Student: The target is a DUF4286 family protein from Bacteroidota: MILYNVTVSIDYDVHTNWLKWMKEVHVPNVLATGLFIENKIAKIHAEEEGGVSYSIQYLLKSWEDYHNYKKKFSLELQKEYHAAYGNKSVAFRTVLEILHHATT

The starting nanobody is: QLQLVESGGGLVQAGGSMRLSCAASGSSDSTRTGWHRQAPGKQRELVAAIIKDFDIYDDSVKGRFTISRDNTKNTVYLQMNSLKVEDTAVYYCARLVWDSDQYSTYWGQGTQVTVSS

Computed backbone of the complex, before any changes:
Amino acid sequence: MILYNVTVSIDYDVHTNWLKWMKEVHVPNVLATGLFIENKIAKIHAEEEGGVSYSIQYLLKSWEDYHNYKKKFSLELQKEYHAAYGNKSVAFRTVLEILHHATT
Amino acid sequence: QLQLVESGGGLVQAGGSMRLSCAASGSSDSTRTGWHRQAPGKQRELVAAIIKDFDIYDDSVKGRFTISRDNTKNTVYLQMNSLKVEDTAVYYCARLVWDSDQYSTYWGQGTQVTVSS
Repeated sequence: MILYNVTVSIDYDVHTNWLKWMKEVHVPNVLATGLFIENKIAKIHAEEEGGVSYSIQYLLKSWEDYHNYKKKFSLELQKEYHAAYGNKSVAFRTVLEILHHATT
Repeated sequence: QLQLVESGGGLVQAGGSMRLSCAASGSSDSTRTGWHRQAPGKQRELVAAIIKDFDIYDDSVKGRFTISRDNTKNTVYLQMNSLKVEDTAVYYCARLVWDSDQYSTYWGQGTQVTVSS
């Protein structure tokens, strides 16, 4: 399984509105591509001046699905994000391969 | 409860055109509505979708297929031009809805599209 992670530092004064927009608009648009099986948004608890940090996690079944997302859809979805919050946030994107997952 | 009903499928010659319709019952926004297809022995794949501010197309149909909507009829259309034998599949309408902190996908029953040479 492949985890596409976006770490965002969002300006403090808009982070609540950003989270609402993420849940109601942007994440559903990403999920509508049909390539992702799961999304999580987690707050990163760290001391930070002027911003709040989040991890936005999107799970895919395979490298093929990730490459399809990057090739076909990611540019338009990143443009959507940039138009809404690009000037109020900094984003860092990481692609992770899940090597072990255990549940109890 | 949201229900999606596809129509417009059938048999068509290669190079021909066909228009699929997806009528929704119930009050809802037609954004995040799309067409998927499943050919025999293959996984279901996204063909085209209306996202709020833009449309998405699979590369194999770009330039040949056009997705559109009529909000007054709560209907989403797929115009398919320059059809190829490879476009033969069951076509499903799907809509992603956010409800009470949960995302749900609603599917239609599917409509068969057969492209003959």

How does it sit, numbering each chain sequentially?

Tutor: Structures and outcomes here are computed rather than measured, with each effect resting on a model's assessment of the predicted interface. The nanobody covers two helical stretches. Against target residues 23 to 33 it sets Arg32 from CDR1, Ile51 from CDR2, and Leu96, Trp98 and Tyr103 from CDR3. Target residues 71 to 80 meet CDR2's Asp53, Phe54, Ile56 and Asp58, plus framework Asp59. Framework Leu46 touches both stretches.

Student: The first step is I56L. The binder's Ile56 rests on target Phe73. Does an isomer matter?

Tutor: Predicted affinity rises, and this becomes the parent, the design that further replacements are made in and compared with. Leu56 keeps Phe73 and adds target Glu76, perhaps because branching farther from the backbone suits this surface.

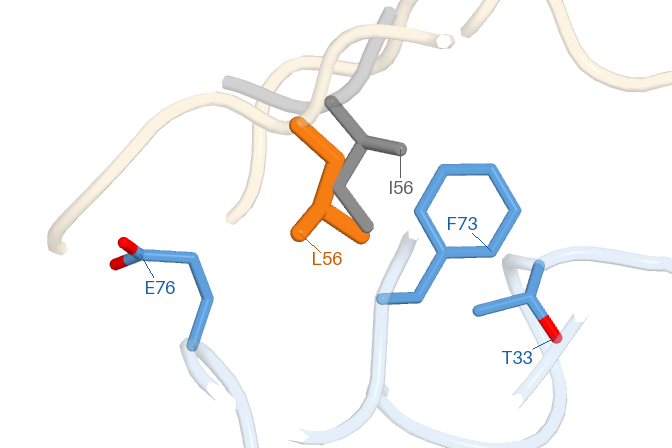
I56L beside target Thr33, Phe73 and Glu76, with the old side chain gray, the new one orange and target residues blue. Each close-up shows one of several predicted models, with close polar atoms joined by dashes; the text counts only contacts that most of the models share.

Student: What about S28V? Ser28, in CDR1, has no lasting contact with the target.

Tutor: The design is less likely to bind, by the model. Valine finds no steady partner either, so contacts don't explain the loss.

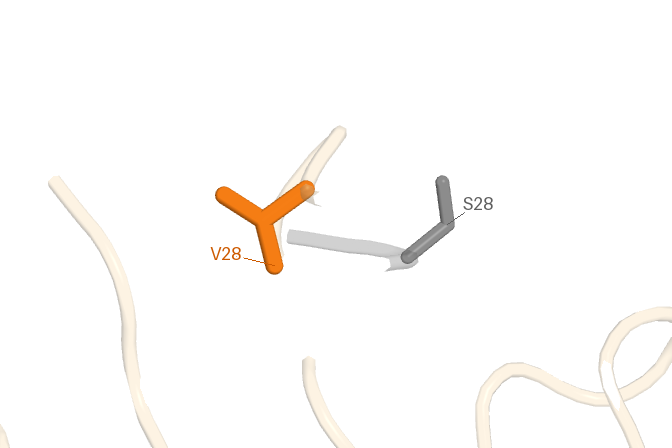
S28V, with no target residue near enough to draw.

Student: In CDR3, Tyr103 hydrogen-bonds to the target's Lys23 backbone and lies against its Val27, Pro28 and Leu31. What does Y103V do?

Tutor: Predicted affinity falls sharply, and the model cannot place the nanobody with confidence. Valine has neither ring nor hydroxyl, so it probably gives up both packing and the hydrogen bond.

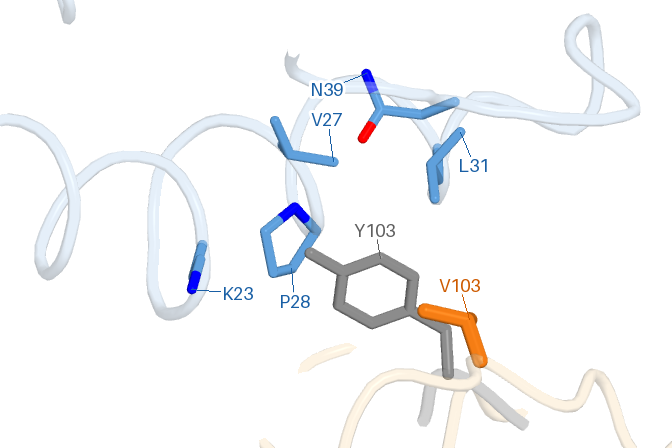
Y103V with target Lys23, Val27, Pro28, Leu31 and Asn39.

Student: The binder's Arg32 hydrogen-bonds to the target's Glu24 backbone and Asn29, and leans on its Pro28. How does R32S fare?

Tutor: Predicted affinity falls, and no reliable arrangement emerges. Serine can form hydrogen bonds, but is presumably too short to span those partners.

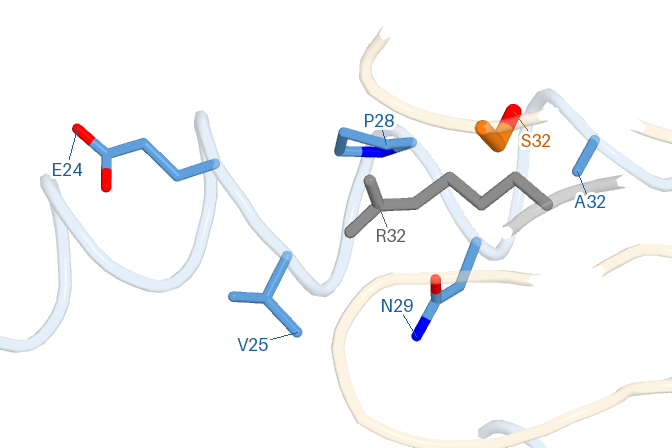
R32S with target Glu24, Val25, Pro28, Asn29 and Ala32.

Student: And R32Y, facing the same partners?

Tutor: By the model, binding is much less likely, with the docking left uncertain. A rigid ring with one hydroxyl seems a poor substitute for a flexible chain ending in several hydrogen-bond donors.

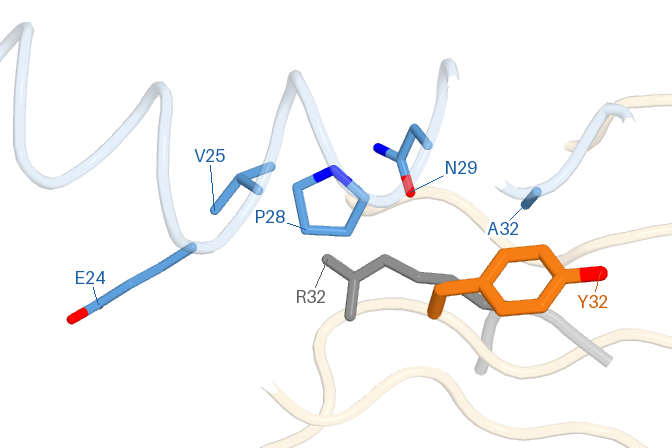
R32Y near target Glu24, Pro28 and Asn29.

Student: What if that arginine becomes phenylalanine, R32F?

Tutor: There is a large fall in predicted affinity, again without a dependable placement. This side chain cannot supply arginine's hydrogen bonds, and its ring may crowd the helix.

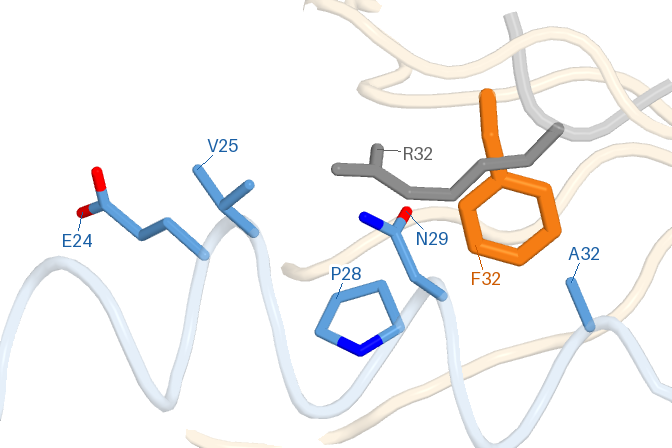
R32F near target Glu24, Pro28 and Asn29.

Student: In the parent, CDR2's Phe54 lies across target Glu76, Leu77 and Glu80. What follows from F54I?

Tutor: The model makes it less likely to bind. Ile54 retains only Glu76, although the binder's Ile51 picks up target Ala32. The smaller side chain apparently covers less of the helix.

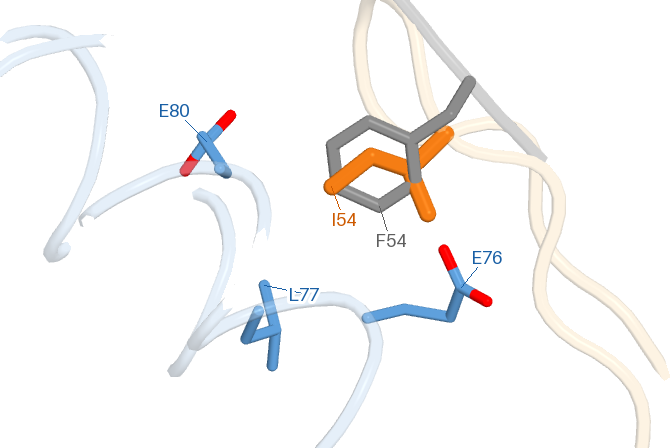
F54I with target Glu76, Leu77 and Glu80.

Student: Ile51, in the same loop, sits against target Asn29. How about I51H?

Tutor: Predicted affinity falls steeply, and the complex is too uncertain to read contacts from. A flat, polar ring may fit badly where an aliphatic chain sat.

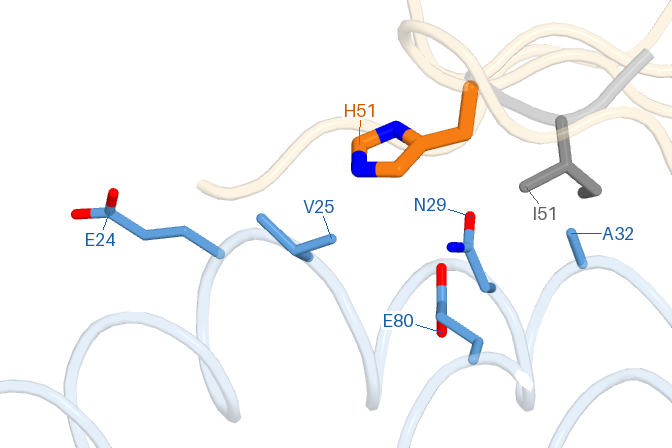
I51H with target Glu24, Val25, Asn29, Ala32 and Glu80.

Student: L96W replaces the CDR3 leucine that touches target Pro28 and Leu31. What happens?

Tutor: The nanobody becomes far less likely to bind, by the model, which finds no convincing position for it. Tryptophan is probably too bulky for that space.

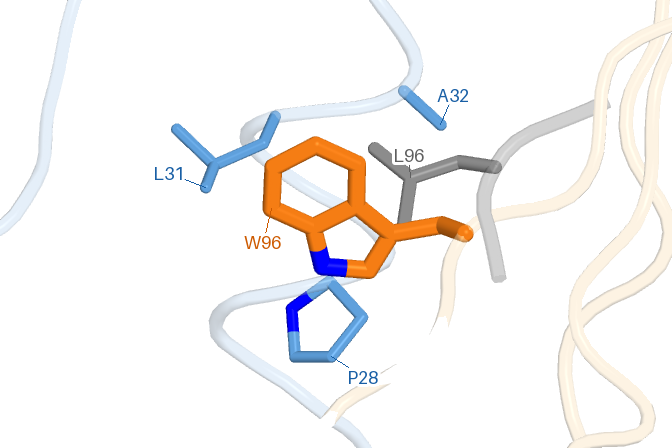
L96W with target Pro28, Leu31 and Ala32.

Student: What does F54R do to the ring's site over target Glu76, Leu77 and Glu80?

Tutor: Predicted affinity falls a long way, leaving no trustworthy pose. Despite the nearby glutamates, this site seems to value a broad packing surface over an opposite charge.

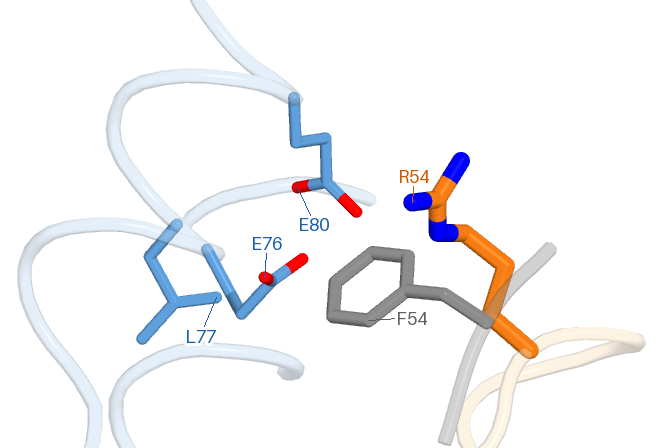
F54R with target Glu76, Leu77 and Glu80.

Student: And I51S, at the isoleucine beside target Asn29?

Tutor: Here predicted affinity falls. Ser51 only grazes Asn29, suggesting that it is too small to fill the gap.

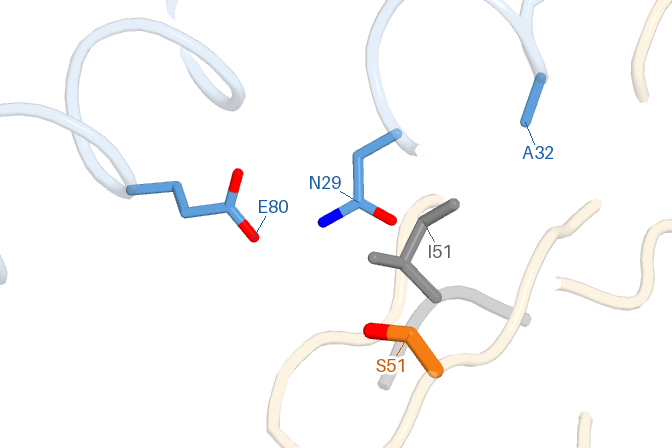
I51S with target Asn29, Ala32 and Glu80.

Student: How does I51L do at that same Asn29 contact?

Tutor: Predicted affinity rises greatly, and the new parent carries I51L+I56L. Leu51 still meets Asn29, while the binder's Lys52 now touches target Val25 and hydrogen-bonds to Asn29 through its own backbone. Leucine's shape may let the loop settle closer, even though this brings binder Asp53 near the like-charged target Glu80.

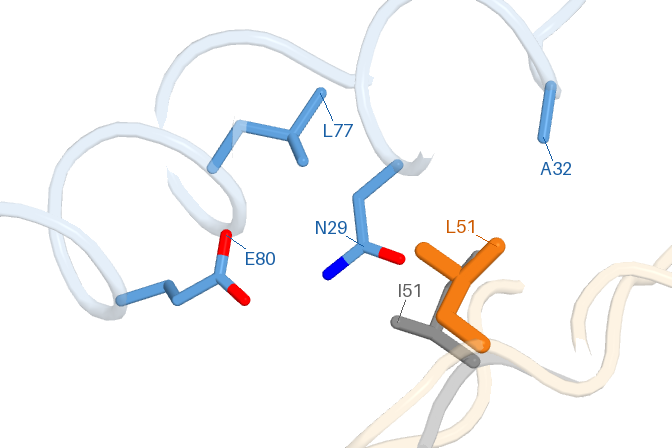
I51L with target Asn29, Ala32, Leu77 and Glu80.

Student: CDR2's Asp58 lies against target Lys72 and forms a salt bridge with it. What about D58Y?

Tutor: That design is much less likely to bind, by the model. Tyr58 touches and hydrogen-bonds to Lys72, but the charge pairing goes. So do two framework links, binder Gln43's hydrogen bond to target Asp65 and binder Glu45's salt bridge to Lys72. A neutral ring may unsettle this whole polar edge.

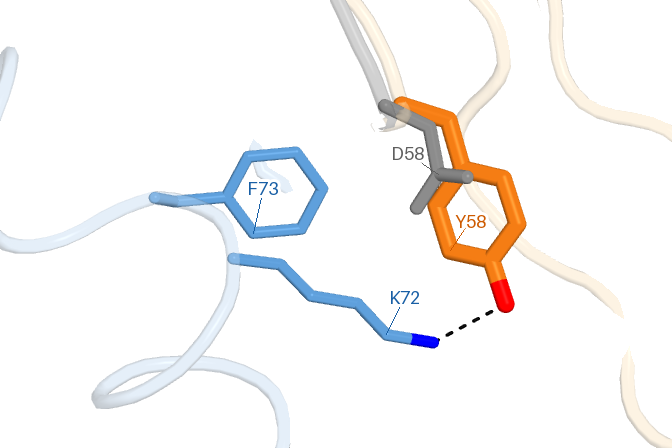
D58Y with target Lys72 and Phe73.

Student: In this parent, Phe54 touches just target Glu80. What comes of F54D?

Tutor: A steep fall in predicted affinity. Asp54 holds no steady contact, plausibly because it is short and repelled by the target's glutamates.

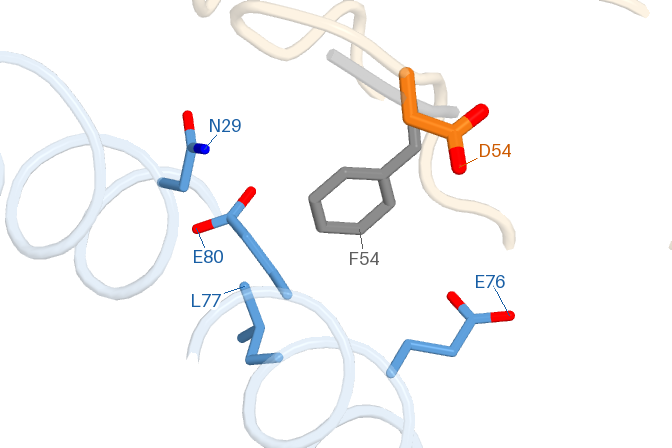
F54D with target Asn29, Glu76, Leu77 and Glu80.

Student: Thr105, in CDR3, has no lasting target contact. What does T105F do?

Tutor: It makes binding more likely, by the model, and joins the parent. Phe105 reaches target Ala32 and the loop residue Gly34, and binder Leu96 also gains Ala32. Meanwhile binder Trp98 loses target Glu24, and binder Tyr103 loses target Val27. The new packing appears to outweigh those losses.

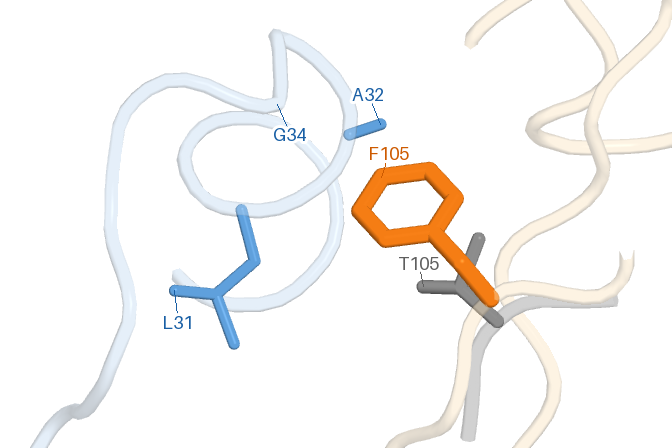
T105F with target Leu31, Ala32 and Gly34.

Student: The binder's Asp58 still pairs with target Lys72. How does D58Y fare in this parent?

Tutor: Predicted affinity falls, though less than before. Tyr58 again touches and hydrogen-bonds to Lys72, which probably cannot make up for the salt bridge. No other contacts disappear this time, which may explain the smaller cost.

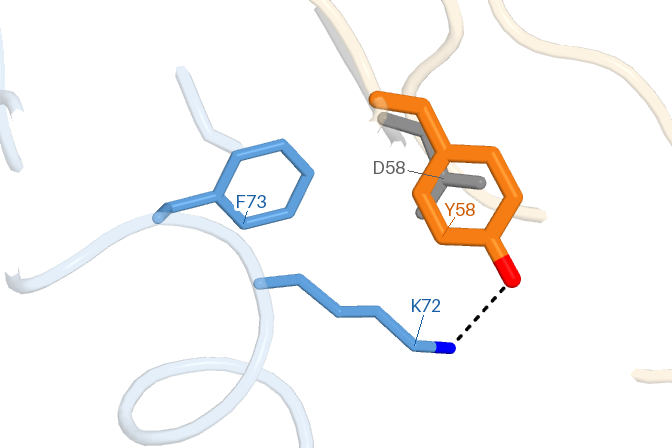
D58Y in the Phe105 parent, with target Lys72 and Phe73.

Student: The binder's Arg32 now hydrogen-bonds to the target's Asn29 and its Glu24 and Val25 backbone, and rests on its Pro28 and Ala32. What about R32P?

Tutor: By the model, it is less likely to bind. Pro32 keeps the packing, and binder Phe54 regains target Glu76, but arginine's hydrogen bonds vanish. That suggests they matter in their own right.

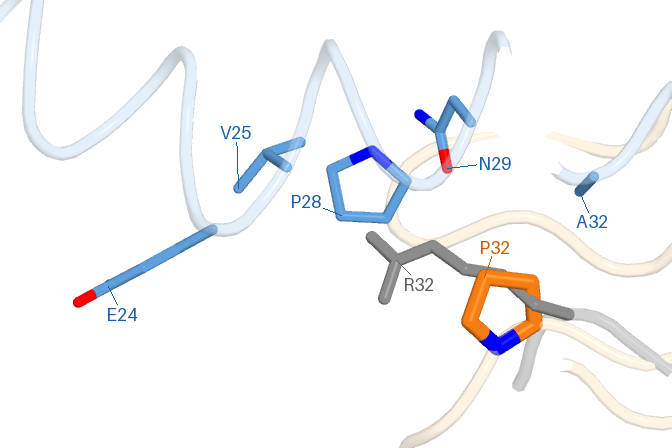
R32P with target Glu24, Val25, Pro28, Asn29 and Ala32.

Student: And F54W, where the parent's ring touches target Glu80?

Tutor: Predicted affinity is essentially unchanged, so the parent keeps Phe54. Trp54 spreads over target Glu76, Leu77 and Glu80 and hydrogen-bonds to Glu80. The contacts don't explain why this brings no gain.

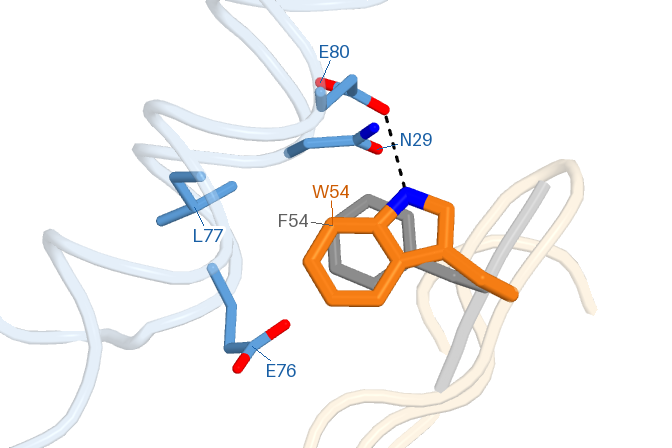
F54W with target Asn29, Glu76, Leu77 and Glu80.

Student: Which design comes out best overall?

Tutor: The one with I51L+I56L+T105F, which has a confidently modelled interface and much higher predicted affinity than the start: QLQLVESGGGLVQAGGSMRLSCAASGSSDSTRTGWHRQAPGKQRELVAAILKDFDLYDDSVKGRFTISRDNTKNTVYLQMNSLKVEDTAVYYCARLVWDSDQYSFYWGQGTQVTVSS

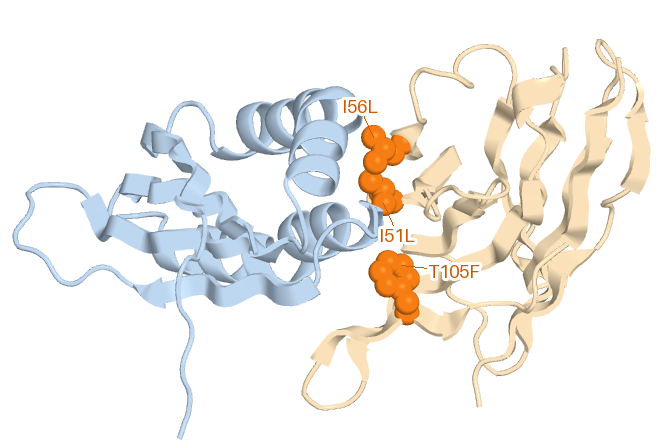
The final complex, with the target pale blue, the binder pale orange and the side chains from I51L+I56L+T105F as orange spheres.

Student: So what does this target want from a binder?

Tutor: Along the target helix around Pro28, the predictions favor a binder with Arg32 and Tyr103, which combine packing with hydrogen bonds to the target's backbone. They prefer leucine at binder positions 51 and 96, and phenylalanine at 105 to reach target Ala32 and Gly34. Along the other stretch, they favor binder Leu56 over target Phe73, an aromatic ring at binder position 54, and binder Asp58 paired with target Lys72.

They argue against shortening the binder's Arg32 or making it aromatic, and against valine at 28 or 103, tryptophan at 96, histidine or serine at 51, either charge or isoleucine at 54, and tyrosine at 58. Shape deserves as much attention as chemistry, since at both 51 and 56 simply exchanging isoleucine for leucine raises predicted affinity.